Student: A tryptophan in a loop, just past a helix rich in charged residues, marks this site on a Lactobacillus DUF771 domain-containing protein.

The target sequence is: MSERITVELSSKSIDKIVELLEPRVIAKLQSDRKTMIEDTVNRIINLNEFNKKYVKKTPDWIKQNIFYEFKPSWVEDIHPGKGKAFRIHEDEASQWMKEHRHEIDWNAKTI

The starting antibody Fv is: VH: QITLKESGPTLVKPTQTLTLTCTVSGFSLTEPAVHWIRQPPGKALEWLGVIFRNGSATYNAAFMSRLTITKDNSKNQVVLTMNNMDPVDTATYYCARGQDPAEKRSYWGQGTLVTVSS VL: DIQMTQSPSSLSASVGDRVTITCKASQDIDDYLAWYQQKPGKAPKLLIYQASSRATGVPDRFSGSGYGTDFTFTISSLQPEDIATYFCQQYYGTWLTFGQGTKLEIK

How should I read its variants?

Tutor: Every structure here, and every gain, loss or tie, is a computational estimate rather than a measurement. Binder residues carry HC or LC, for heavy or light chain, and all others are the target's. Numbering is sequential along each chain. Each step is compared with the parent, the best design so far.

Student: LC Trp95, in CDR-L3, only grazes the target's Asn107. What is the binding outcome of LC Trp95 to Asp?

Tutor: A predicted improvement, so the mutation is kept. The aspartate hydrogen bonds to Asn107, whose amide probably suits a small polar partner better than a bulky ring.

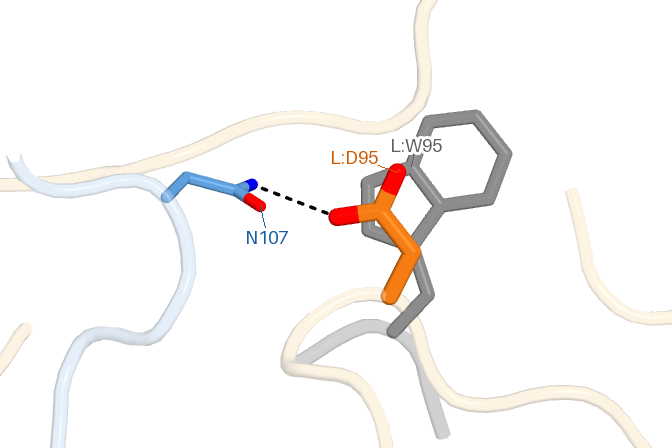
LC Trp95 to Asp, with the old side chain gray, the new one orange and target Asn107 blue. In every panel, a dashed line is a polar contact in that particular model; a bond that most other predictions lack is treated as absent in the text.

Student: LC Tyr91, also in CDR-L3, lightly touches Arg101 and His102. Is binding stronger or weaker with LC Tyr91 to Val?

Tutor: Weaker in the prediction, so the parent stays. Valine brushes only Arg101. HC Ser56 gains a hydrogen bond to Asp105, but LC Asp95 loses its bond to Asn107. Valine may be too short to fill the ring's space.

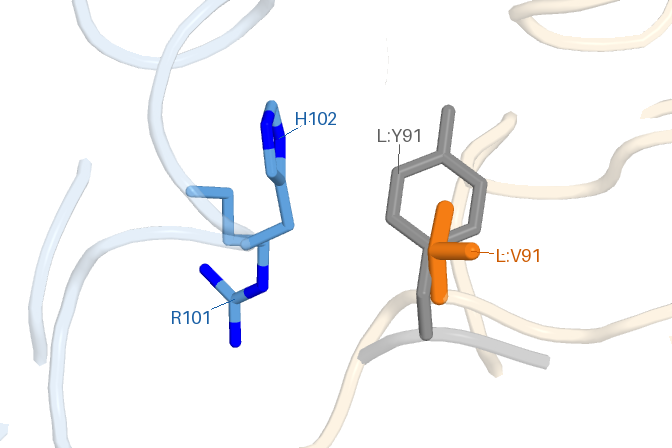
LC Tyr91 to Val, beside target Arg101 and His102.

Student: From those same light contacts, is binding gained or reduced with LC Tyr91 to Leu?

Tutor: Reduced, as modelled, and tyrosine stays. Leucine rests against His102 and the HC Ser56 bond appears again, but LC Thr94 and LC Asp95 lose their bonds to the target's loop. A branched side chain seems a poor substitute for a flat ring.

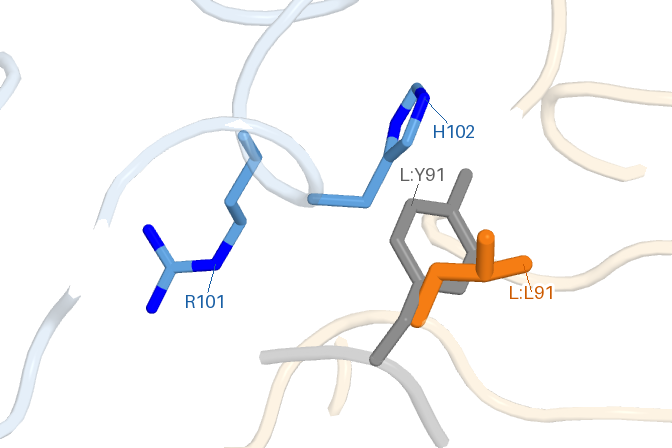
LC Tyr91 to Leu, beside target Arg101 and His102.

Student: HC Arg53, in CDR-H2, forms a salt bridge with Glu69, bonds to its backbone and lies against both it and Phe70. After HC Arg53 to His, does binding go down?

Tutor: Yes, predicted binding drops sharply, so arginine stays. The variant cannot be placed reliably on the target. Histidine is shorter and mostly neutral, so it probably cannot replace the salt bridge.

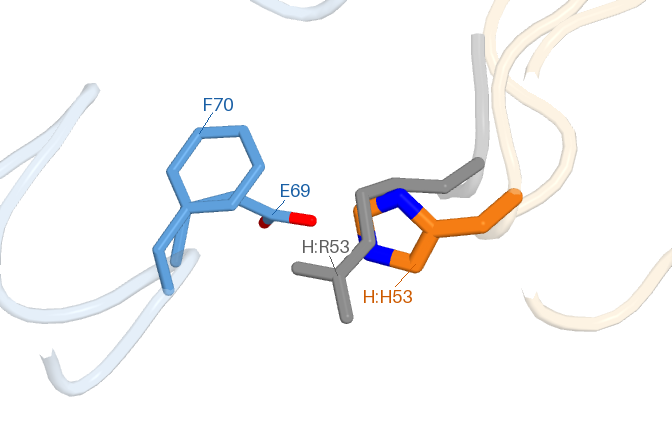
HC Arg53 to His, laid onto the parent's pose, with target Glu69 and Phe70.

Student: HC Pro32, in CDR-H1, just reaches Glu103. I need a binder at least as good as the parent. Does HC Pro32 to Tyr clear that bar?

Tutor: Yes, it is predicted to surpass the parent, and replaces it. Tyrosine packs against Glu103, HC Gln99 gains a hydrogen bond to His102, and LC Asp30 gains a salt bridge with Lys56. The larger surface may help, as may freeing the backbone from proline.

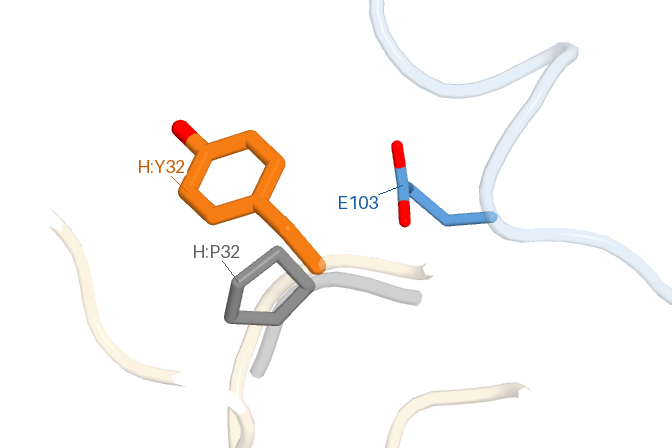
HC Pro32 to Tyr, next to target Glu103.

Student: HC Phe52, in CDR-H2, lies across Glu103, Ile104 and Asp105. Does HC Phe52 to Pro retain, exceed or fall short of the parent's binding?

Tutor: It falls far short in the prediction and is dropped. No trustworthy bound arrangement emerges. Proline likely removes a broad packing surface and may also distort the loop.

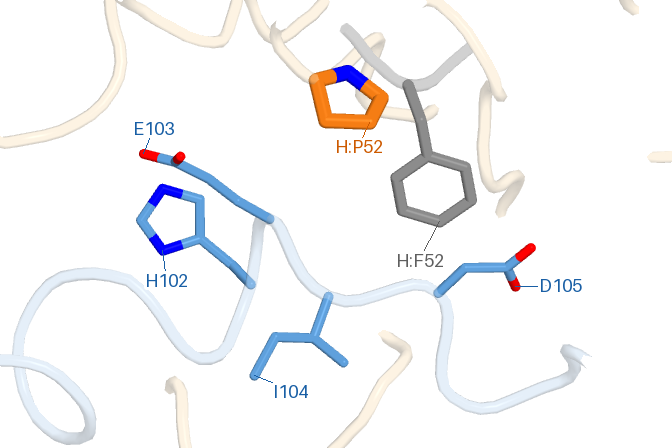
HC Phe52 to Pro, with target His102 through Asp105.

Student: LC Thr94, in CDR-L3, hydrogen bonds to the backbone of Trp106. What comes of LC Thr94 to Ser?

Tutor: No meaningful shift in computed binding, so the parent stands. Serine bonds to the backbones of both Ile104 and Trp106, while HC Phe52 loses its packing against Glu103. The hydroxyl, which both side chains carry, is probably what counts.

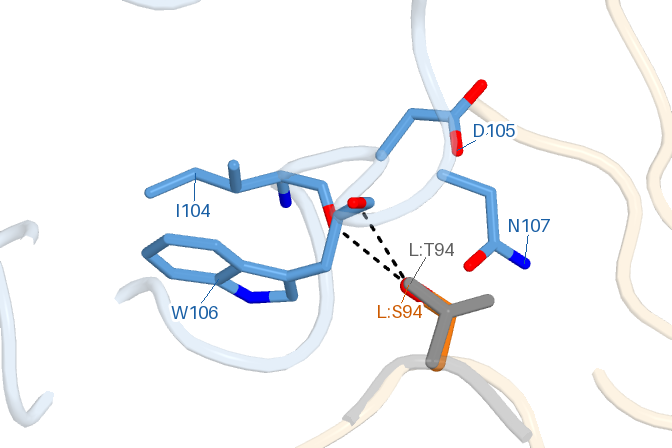
LC Thr94 to Ser, with target Ile104 through Asn107.

Student: HC Ala102, in CDR-H3, sits against Glu99. Stronger or weaker with HC Ala102 to Arg?

Tutor: Stronger, by prediction, and this becomes the parent. Arginine still packs against Glu99. HC His35 gains a hydrogen bond to the target's His102, while HC Tyr32 loses its packing against Glu103. Positive charge near a glutamate plausibly helps, though no salt bridge appears.

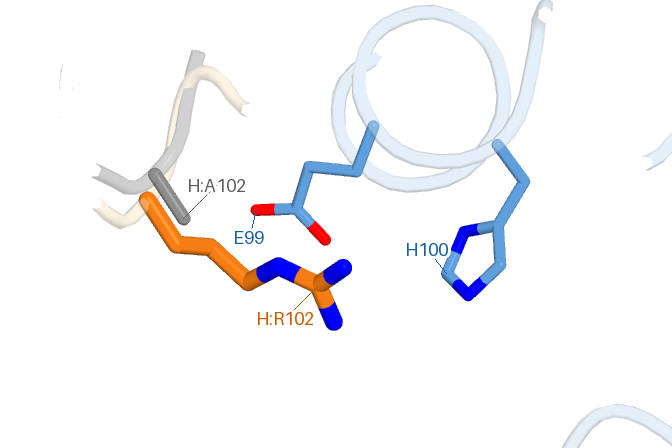
HC Ala102 to Arg, near target Glu99 and His100.

Student: HC Gly98, in CDR-H3, grazes His102. Is binding gained or reduced with HC Gly98 to Val?

Tutor: Predicted binding is reduced, so glycine stays. Valine finds no stable contact, and HC His35 and HC Gln99 lose their hydrogen bonds to His102, although bonds form elsewhere to His100 and Ile104. The added bulk may crowd the residues holding His102.

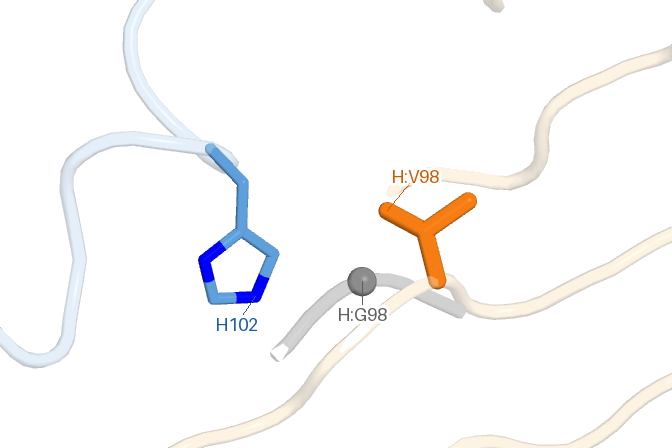
HC Gly98 to Val, beside target His102.

Student: LC Tyr32, in CDR-L1, leans on Arg101. Does binding go down after LC Tyr32 to Pro?

Tutor: Yes, steeply in the model, and the mutation is discarded. Proline still meets Arg101, and HC Thr58 gains a bond to Asp105. However, LC Tyr91 stops packing against Arg101, and HC His35 loses its bond to His102. Replacing the aromatic ring with proline probably unsettles the neighbouring side chains.

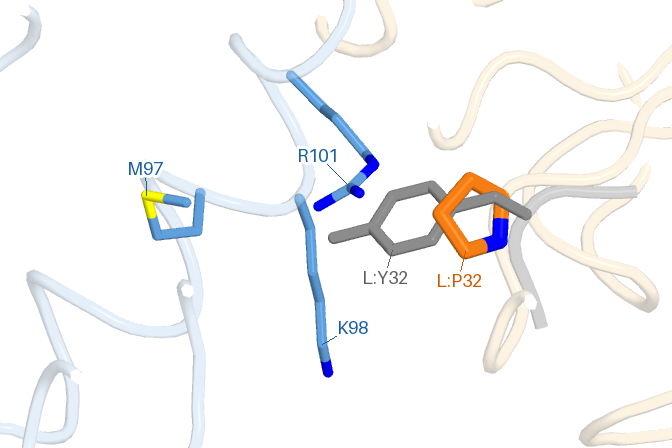
LC Tyr32 to Pro, with target Met97, Lys98 and Arg101.

Student: HC Thr58, in CDR-H2, skims Asp105 and Asn107. Is HC Thr58 to Val at least as good as the parent?

Tutor: Yes, it is predicted to match the parent, which is kept. Valine has a similar shape and makes the same faint contacts, suggesting that the hydroxyl adds little here.

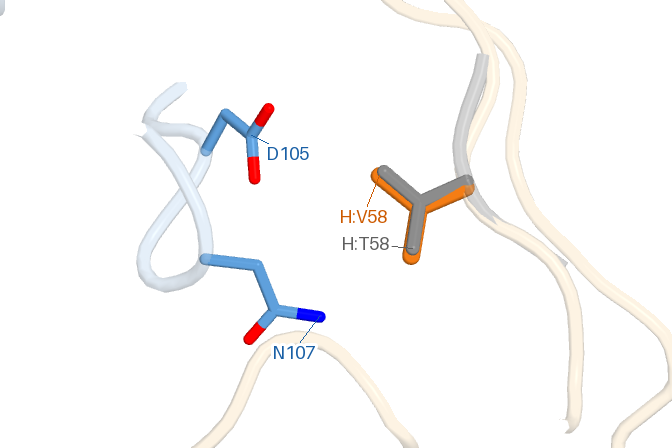
HC Thr58 to Val, near target Asp105 and Asn107.

Student: Back at HC Gly98, with its slight touch on His102, does HC Gly98 to Thr retain, exceed or fall short of the parent's binding?

Tutor: It is computed to fall short and is set aside. Threonine makes no lasting contact. Despite new contacts elsewhere, HC His35 and HC Gln99 lose bonds to His102, and the Lys56 salt bridge goes. Polar threonine and nonpolar valine both do worse, which points to a lack of room.

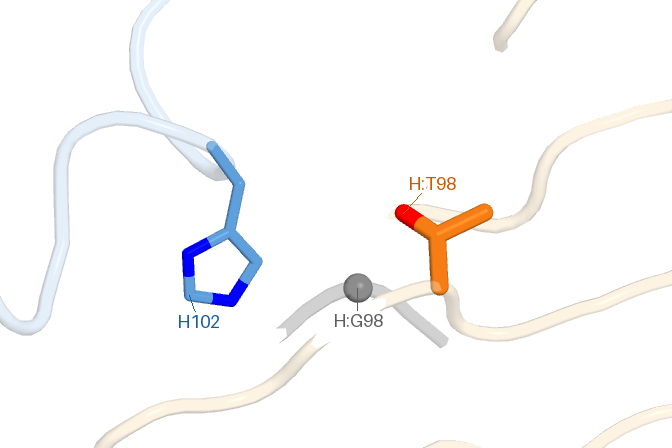
HC Gly98 to Thr, beside target His102.

Student: HC Ser56, in CDR-H2, has no consistent target contact in this parent. What is the outcome of HC Ser56 to Asp?

Tutor: No real change is predicted, and serine stays. Aspartate also finds no steady partner, which may be why the swap is tolerated.

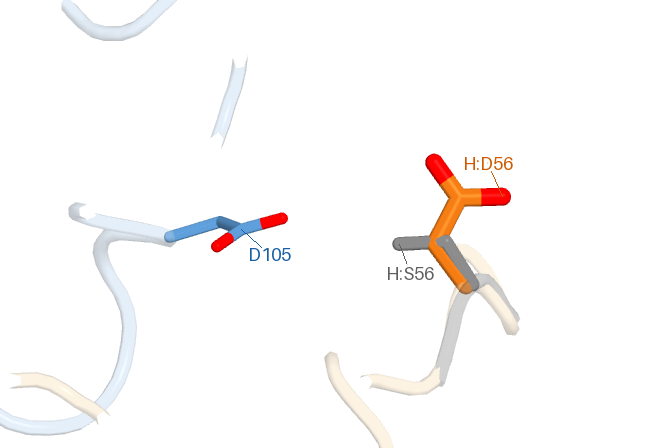
HC Ser56 to Asp, near target Asp105.

Student: LC Gln50, in CDR-L2, rests against Lys98. Is LC Gln50 to Tyr stronger or weaker?

Tutor: Weaker, as computed, so glutamine remains. Tyrosine rests against Lys98 too, and the contacts do not explain the loss.

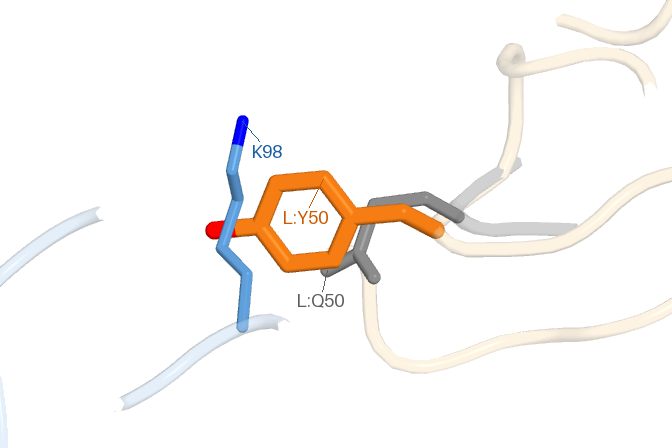
LC Gln50 to Tyr, next to target Lys98.

Student: HC Arg102 packs against Glu99. Is binding gained or reduced with HC Arg102 to Glu?

Tutor: Greatly reduced in the prediction, so the parent holds. Glutamate makes no stable contact, and HC His35 and HC Gln99 lose their bonds to the target's His102, though LC Thr94 gains one to Ile104. Repulsion from Glu99 is a likely cause.

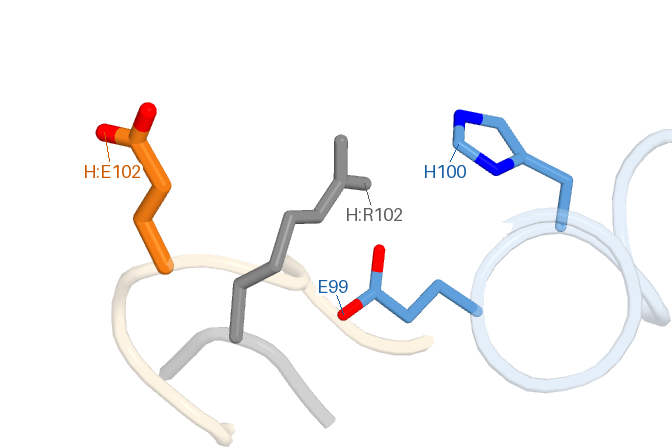
HC Arg102 to Glu, near target Glu99 and His100.

Student: HC Gln99, in CDR-H3, hydrogen bonds to His102 through both backbone and side chain. Does binding go down with HC Gln99 to Thr?

Tutor: Yes, modelled binding goes down, and glutamine is kept. Threonine retains only the backbone bond, and His102 also loses its bond with HC His35 and its packing with LC Leu96. The shorter side chain probably cannot reach.

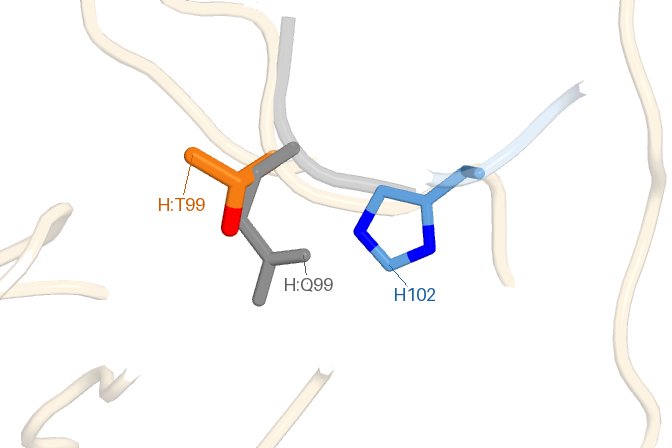
HC Gln99 to Thr, beside target His102.

Student: LC Tyr91 now packs against Arg101 and His102. Does LC Tyr91 to Asp at least equal the parent?

Tutor: No, it is predicted to fall far short and is not kept. Aspartate bonds to and packs against His102, its backbone bonds to Arg101, and HC Tyr32 regains Glu103. Yet HC His35 and HC Gln99 lose their bonds to His102. Together with valine and leucine, this suggests that the aromatic ring matters more than new polar contacts.

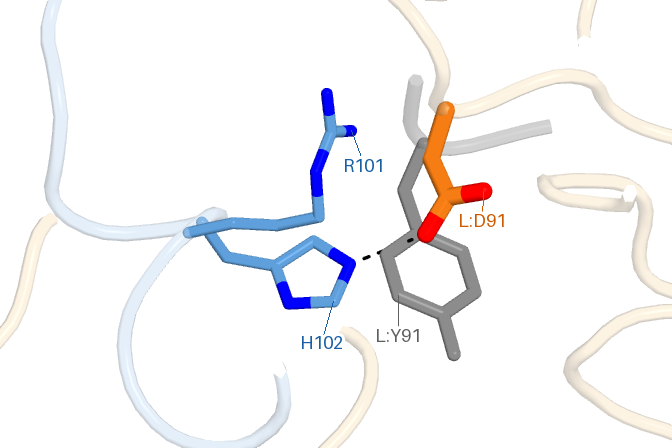
LC Tyr91 to Asp, beside target Arg101 and His102.

Student: Returning to HC Arg102, against Glu99, does HC Arg102 to Gln retain, exceed or fall short of the parent's binding?

Tutor: It falls short in the model, so arginine stays. Glutamine has no steady contact, and the target's His102 loses its contacts with HC His35 and LC Leu96, though HC Tyr32 regains Glu103. A neutral side chain costs less than an acidic one, consistent with a preference for positive charge.

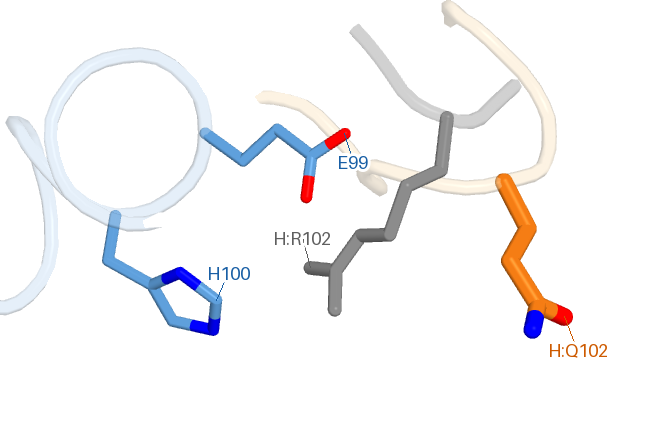
HC Arg102 to Gln, near target Glu99 and His100.

Student: Which design ranks best overall?

Tutor: The one combining LC Trp95 to Asp, HC Pro32 to Tyr and HC Ala102 to Arg. It is predicted to bind far better than the start, with a confidently modelled interface.

Its sequence is: VH: QITLKESGPTLVKPTQTLTLTCTVSGFSLTEYAVHWIRQPPGKALEWLGVIFRNGSATYNAAFMSRLTITKDNSKNQVVLTMNNMDPVDTATYYCARGQDPREKRSYWGQGTLVTVSS VL: DIQMTQSPSSLSASVGDRVTITCKASQDIDDYLAWYQQKPGKAPKLLIYQASSRATGVPDRFSGSGYGTDFTFTISSLQPEDIATYFCQQYYGTDLTFGQGTKLEIK

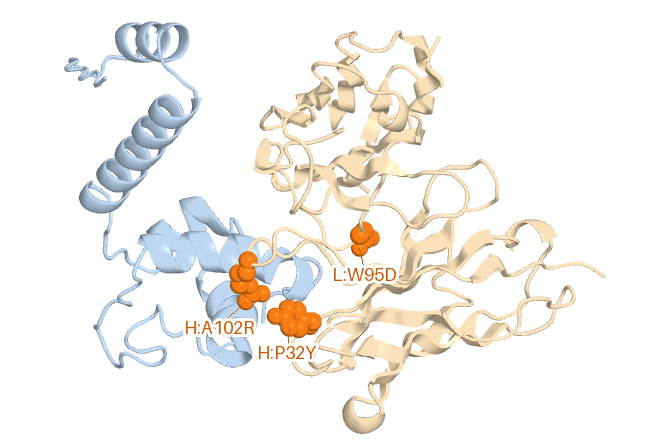
The whole final complex, with the target pale blue, the binder pale orange and the side chains that differ from the start as orange spheres.

Student: What does this target want from a binder?

Tutor: The predictions favor surrounding the target's His102, with hydrogen bonds from HC His35 and HC Gln99, packing from LC Tyr91 and LC Leu96, and HC Gly98 apparently leaving room. They favor positive charge beside the glutamates: HC Arg53 at Glu69 and HC Arg102 at Glu99. Aromatic rings are preferred at LC Tyr32 and LC Tyr91 against Arg101, and at HC Phe52 across Glu103 to Asp105. HC Tyr32 ranks above proline, though its own contact comes and goes. The target's loop suits small polar partners, namely LC Asp95 for Asn107 and a hydroxyl at LC position 94 for the Trp106 backbone.

HC positions 56 and 58 tolerate the mutations tried. The predictions argue against proline in place of the contacting rings, bulk at HC position 98, tyrosine at LC position 50, shortening HC Gln99 or either arginine, and acidic side chains at HC position 102 or LC position 91.